What shapes a nanobody's predicted binding to a FeoA-like domain

The target is a ferrous iron transporter FeoA-like domain-containing protein from the Terrabacteria group.

Target sequence: MPLTIAPIETDLTILKLTLTDEKLLKHLESLGFVSGASIKILARNKSGHIIQIQEGRLALDFDVSNHILVKW

Starting nanobody, numbered sequentially: QVQLVESGGGLVQAGGSLRLSCAVSGRSVSTYSTGWFRQAPGKEREFVATILPGGGETLYADSVKGRFTISRDTAKNMVFLQMNSLKIEDTALYYCAVASSPHIIQFDSPGEYAYWGQGTQVTVSS

Predicted starting complex, target first:
Amino acid sequence: MPLTIAPIETDLTILKLTLTDEKLLKHLESLGFVSGASIKILARNKSGHIIQIQEGRLALDFDVSNHILVKW
Amino acid sequence: QVQLVESGGGLVQAGGSLRLSCAVSGRSVSTYSTGWFRQAPGKEREFVATILPGGGETLYADSVKGRFTISRDTAKNMVFLQMNSLKIEDTALYYCAVASSPHIIQFDSPGEYAYWGQGTQVTVSS
């Protein structure tokens, strides 16, 4: 399921990234977005998603978020 | 060419207020996150606040939440930091910075910001 429909404040597991933009993909991977990684949505707002991953907090727009497949 | 120019720093008594301004050219503050960081002597740059693109969601370090307010004027392409209830520990060189990516940002990490101003000094005295 895409991150955009996942519940907030819930431990999510990344299944895969469906991005085709190599720069964006490498940037996400450098921030720990890999299959099996645990993430949590802290907020969903007009600009996109605020994400907790490991020790970092990220802001992602909706386009990027829609290409992150997760389970919960 | 991207340039950021901070202004509004100065000497202020504890409990006082200051308003910092950041004039941004070469990047739109409505498209890229613009934030404030600060650095005290002998310390690493510390995240203060950022304002996200689009809807303008604001994010703050815990140490300033409730005292500082970030805002922007998209028509003038400026970002502001209203600092209230200033403490001695707020003394630092304050930088504005513009994010590298319009899509993804680890907003509390200085490495995620591509362009930086020269800084404006804020000194809080007792």

Every structure and effect on binding here is a computed estimate, plausible but never measured.

Round 1. The mutation is F107W in the binder's CDR3, where F107 rests against the target's strand residues R57 and L58. With this mutation present, the binder's hold is predicted to tighten. W107 keeps those contacts and also reaches the target's I50 and A59, so the larger indole ring probably covers more of a mostly nonpolar surface. This variant becomes the parent, the design on which further mutations are made.

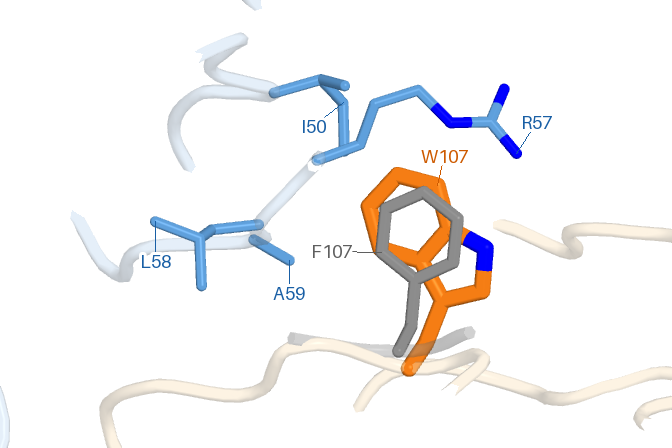
F107W beside the target's I50, R57, L58 and A59, with the old side chain in gray, the new one in orange and target residues in blue. These views use one predicted model apiece and draw its polar contacts as dashes; the discussion ignores those that don't recur across predictions.

Round 2. S101H and W107F are made together in CDR3. S101 only grazes the target's L24 and H27, while W107 covers its I50, R57, L58 and A59. Taken together, the mutations appear strongly to disfavor predicted binding, and no reliable bound structure emerges. Returning to F107 presumably forfeits the earlier gain. Since the starting design docks with F107, the bulkier H101 is also suspect.

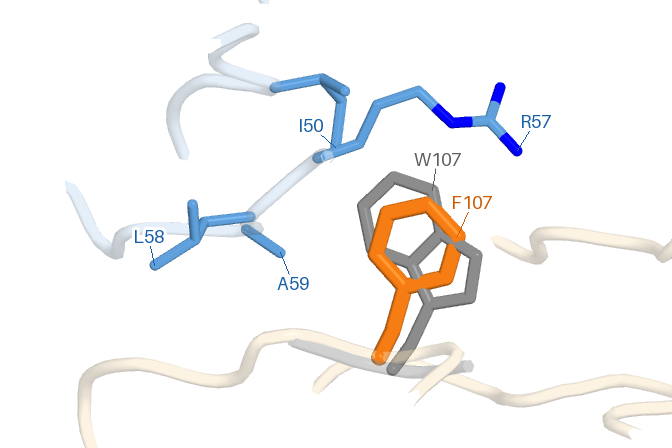
W107F with the target's I50, R57, L58 and A59.

Round 3. S101R replaces only the serine that skims the target's L24 and H27. The predicted change in binding is a large decrease. R101 lies against the target's H27 and hydrogen-bonds to it, but the binder's I104 and E112 lose their contacts with H27, and its H103 leaves the target's L24. The long, charged side chain seems to displace its neighbors, so a new hydrogen bond can come at a net cost.

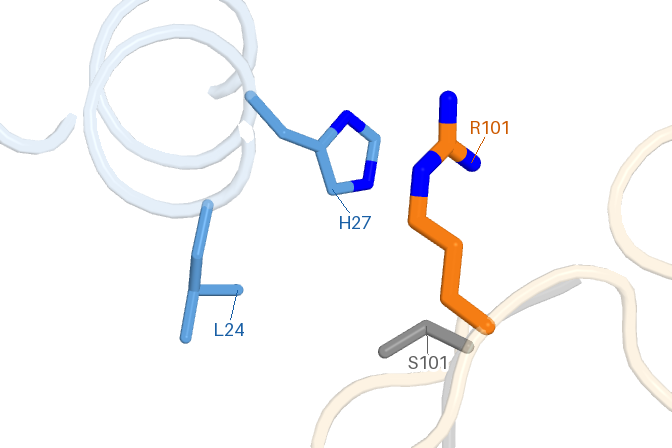
S101R with the target's L24 and H27.

Round 4. G55F in CDR2 is paired with I105G in CDR3. Both old residues bond through their backbones, G55 to the target's S47 and I105 to the backbone of the target's A59. The pair greatly weakens predicted binding, leaving no trustworthy docking. Phenylalanine may restrict a turn that needs glycine, and glycine may make the CDR3 backbone too flexible, but the effects cannot be separated.

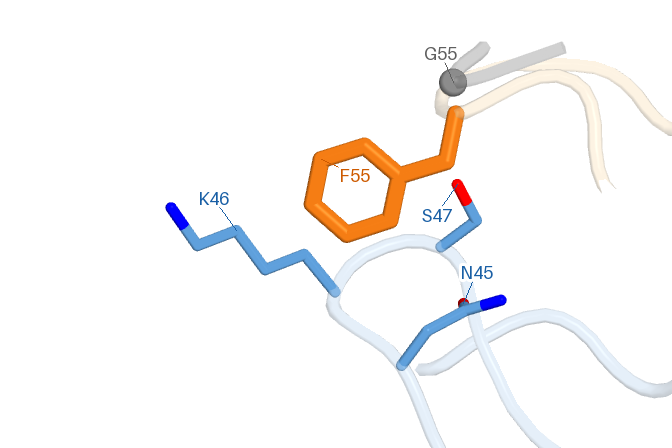
G55F with the target's N45, K46 and S47.

Round 5. G56Y changes a CDR2 glycine that only brushes the target's S47. The G56Y variant is predicted to bind about as well as the parent. Y56 makes equally little contact, and the binder's L52 slips off S47. There seems to be room for a ring here but little for it to grip, and the mutation is not kept.

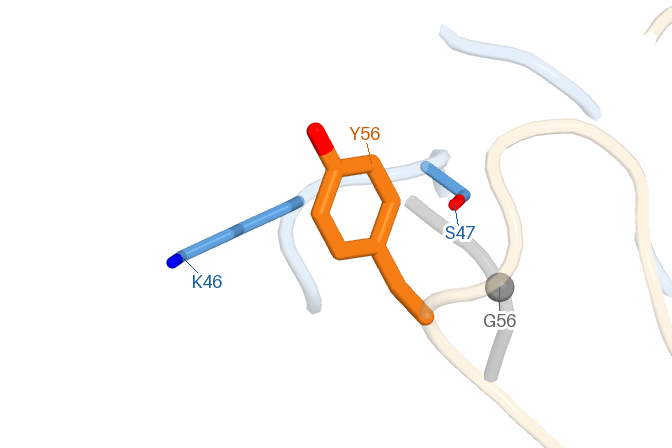
G56Y with the target's K46 and S47.

Round 6. I104L is combined with W107F. The binder's I104 sits among the target's L24, H27, L28, L60 and V64, and W107 spans the target's I50 and R57 to A59. With both mutations present, the binder's hold is expected to loosen. L104 leaves its patch and merely grazes the target's A59, while F107 touches only R57 and L58. Both sites lose packing, so both may contribute.

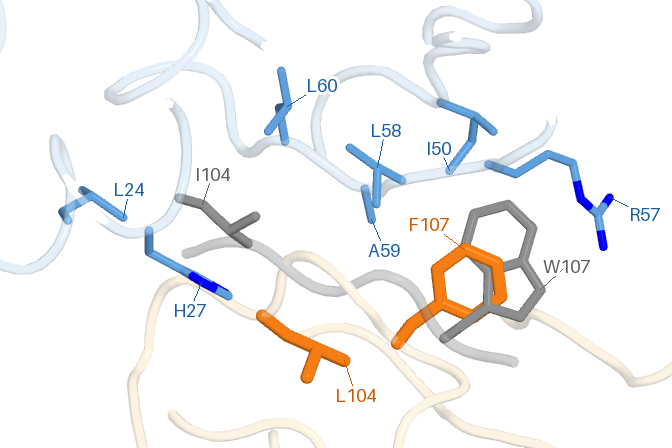
I104L and W107F with the target's L24, H27, I50, R57, L58, A59 and L60.

Round 7. P53L in CDR2 accompanies I105W in CDR3. The backbone of P53 hydrogen-bonds to the target's S47, and that of I105 to the target's A59. As a pair, they appear heavily to disfavor computed binding, and the model cannot place the binder with confidence. Losing proline could relax CDR2, or tryptophan could crowd the backbone pairing. Either might be responsible.

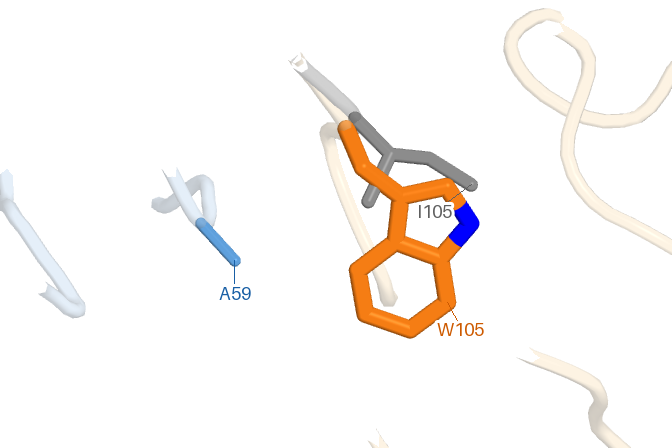
I105W with the target's A59.

Round 8. G55R alone replaces the CDR2 glycine whose backbone bonds to the target's S47. Predicted binding shows a steep decrease. R55 lies against the target's K46 and the bond to S47 is gone. The binder's E57 gains a hydrogen bond to the target's N45, but its I104 loses the target's L24. Like charges may repel at K46, although a turn that needs glycine would also fit the result with G55F in round 4.

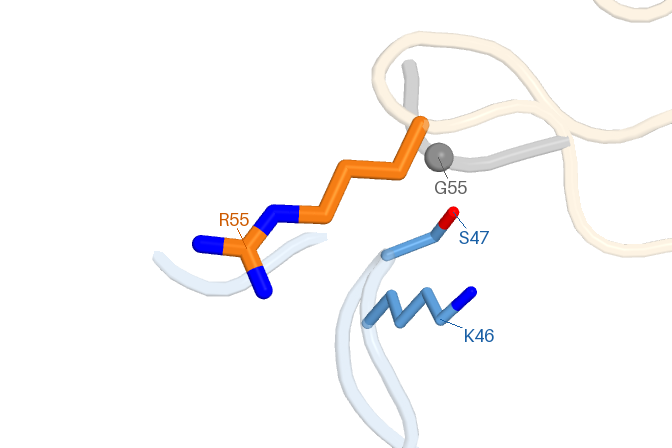
G55R with the target's K46 and S47.

Round 9. L59V shortens a CDR2 leucine that by now makes only glancing contact with the target's I50. L59V strengthens predicted binding. V59 has no consistent contact with the target, while the binder's E57 gains a hydrogen bond to the target's N45 and its L52 leaves the target's S47. These small shifts do not clearly explain the gain. The new parent carries F107W and L59V.

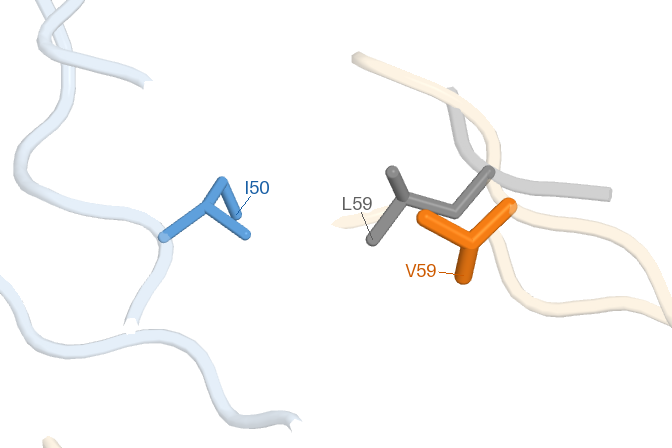
L59V with the target's I50.

Round 10. S101N and I104F are made together in CDR3. S101 skims the target's L24 and H27, and in this parent I104 touches the target's H27, L28, L60 and V64. The double variant is predicted to bind the target better. F104 keeps those contacts and adds L24 and L31, and N101 settles against L24. The binder's E112 also reaches the target's L31, although the hydrogen bond from binder E57 to target N45 is lost. The ring probably fills the hydrophobic patch more completely, and asparagine may be compact enough to fit beside it, but neither can claim the gain alone. Both join the parent.

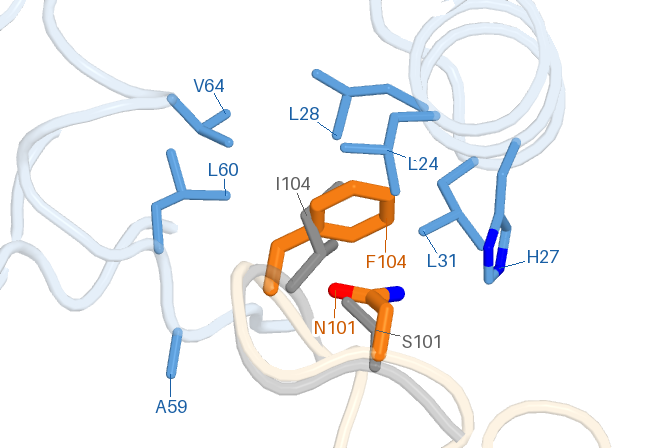
I104F and S101N with the target's L24, H27, L28, L31, A59, L60 and V64.

Round 11. L52W in CDR2 is paired with H103K in CDR3. L52 rests on the target's A59. H103 lies against the target's L24, D61 and V64, and bonds to D61 both backbone to backbone and through a further hydrogen bond. With these mutations present, the modelled hold loosens drastically, and no dependable complex is obtained. Lysine might seem a good partner for aspartate, but it lacks histidine's flat shape and bonding geometry. Tryptophan may equally be too large at binder position 52.

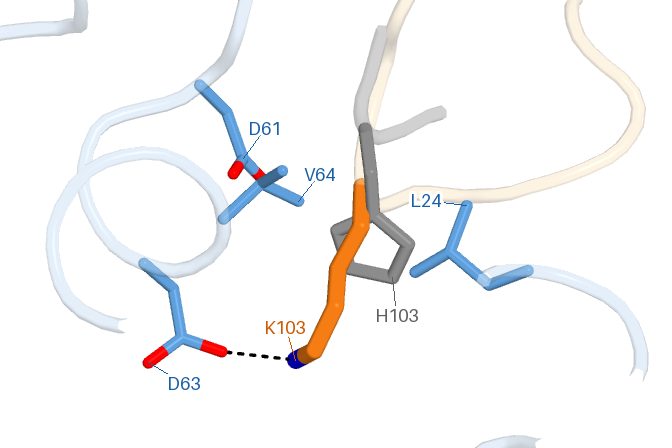
H103K with the target's L24, D61, D63 and V64.

Round 12. L52G and E57Q both alter CDR2, where L52 touches the target's A59 and E57 the target's N45. Taken together, they appear sharply to disfavor predicted binding, and the binder's placement becomes uncertain. Glycine removes the leucine's packing, while glutamine keeps glutamate's shape but drops its charge. Given round 11, binder position 52 may need a medium-sized side chain, though neither round isolates it.

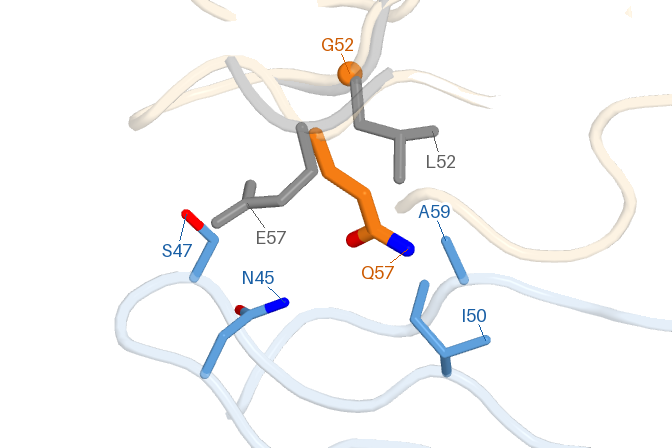
E57Q and L52G, laid onto the parent's pose, with the target's N45, S47, I50 and A59.

Round 13. F104S replaces the binder ring that lies among the target's L24, H27, L28, L31, L60 and V64. The predicted effect on binding is a large decrease, with no convincing bound arrangement. A small, polar serine presumably leaves this hydrophobic patch unfilled. Because the mutation is made alone, it marks position 104 as a likely anchor.

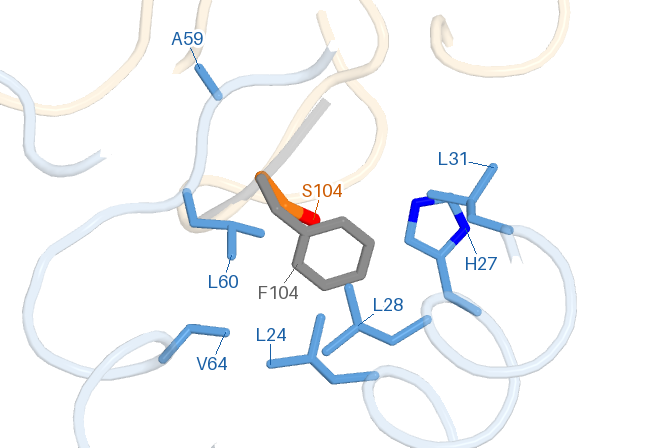
F104S with the target's L24, H27, L28, L31, A59, L60 and V64.

Round 14. F104L puts an aliphatic side chain in place of the same ring, which spans the target's helical residues from L24 to L31 along with L60 and V64. F104L weakens predicted binding, though less severely than F104S. L104 retains the target's L24, H27, L28 and L60 but misses L31 and V64. The binder's N101 also loses L24, and its E112 loses L31. Hydrophobicity seems to do part of the job, with the ring's size and shape supplying the rest.

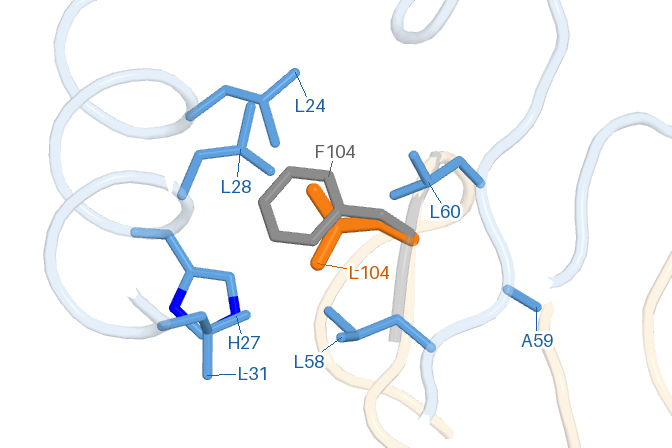
F104L with the target's L24, H27, L28, L31, L58, A59 and L60.

Round 15. G54R in CDR2 is combined with I105T in CDR3. G54 brushes the target's S47, and I105 pairs its backbone with the target's A59. This variant is predicted to bind the target much worse. T105 preserves the backbone bond, R54 only grazes the target's S47 and D61, and the binder's F104 loses the target's V64. The contacts do not account for so large a drop. Arginine may strain the CDR2 turn, or isoleucine may support CDR3 better than polar threonine does.

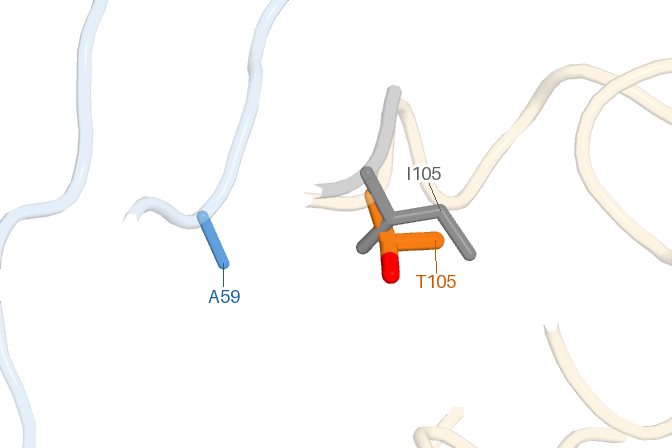
I105T with the target's A59.

Round 16. H103Y and Q106L are made together in CDR3. H103 touches the target's L24 and V64 and hydrogen-bonds to its D61, while Q106 bonds to the backbone of the target's E55 and rests on its L58. With both present, the binder's hold is predicted to loosen greatly. Y103 keeps the packing and the backbone pairing but loses the additional bond to D61. L106 lies along the target's E55 to L58 without bonding to E55. Wider nonpolar contact apparently does not repay the lost hydrogen bonds, though each mutation's share is unknown.

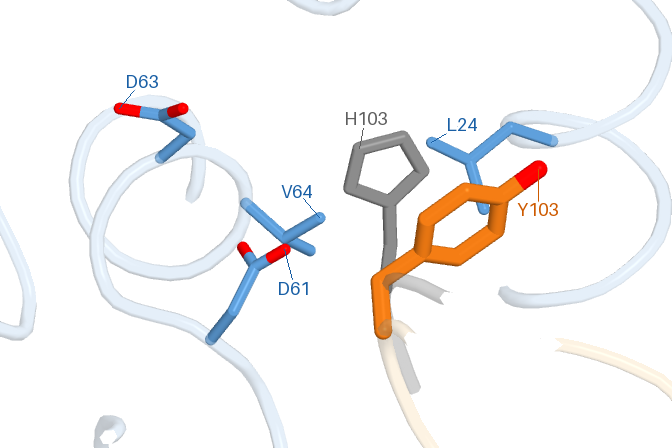
H103Y with the target's L24, D61, D63 and V64.

The best design overall is the parent from round 10. It carries L59V, S101N, I104F and F107W, has a confidently modelled interface, and is predicted to bind far better than the starting nanobody.

Final sequence: QVQLVESGGGLVQAGGSLRLSCAVSGRSVSTYSTGWFRQAPGKEREFVATILPGGGETVYADSVKGRFTISRDTAKNMVFLQMNSLKIEDTALYYCAVASNPHFIQWDSPGEYAYWGQGTQVTVSS

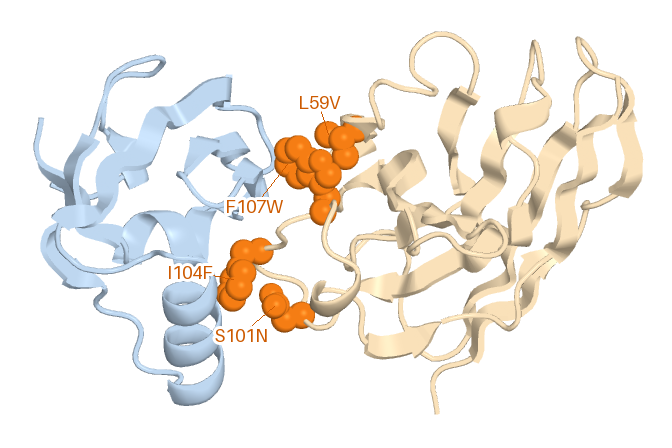
The whole final complex, with the target in pale blue, the binder in pale orange and the side chains that differ from the start as orange spheres.

The predictions favor a binder whose CDR3 sets aromatic rings on two largely hydrophobic surfaces. Phenylalanine at binder position 104 fills the patch formed by the target's L24, H27, L28, L31, L60 and V64, and tryptophan at 107 covers the target's I50 and R57 to A59. Smaller side chains fare worse at both sites.

Around these rings, the predictions favor keeping the hydrogen bonds from binder H103 to target D61, binder I105 to target A59, binder Q106 to target E55 and binder E112 to target H27. The evidence for H103, I105 and Q106 comes only from paired mutations, and E112 is untested. Binder position 101 appears to suit a compact, neutral residue such as asparagine or serine.

In CDR2, the favored arrangement keeps G55 for its backbone bond to the target's S47 and, more tentatively, L52 against the target's A59. Valine at binder position 59 helps for unclear reasons, while tyrosine at 56 adds nothing. The changes to avoid are long or bulky side chains at binder positions 55 and 101, a small polar residue at 104, and new contacts that come at the expense of established ones.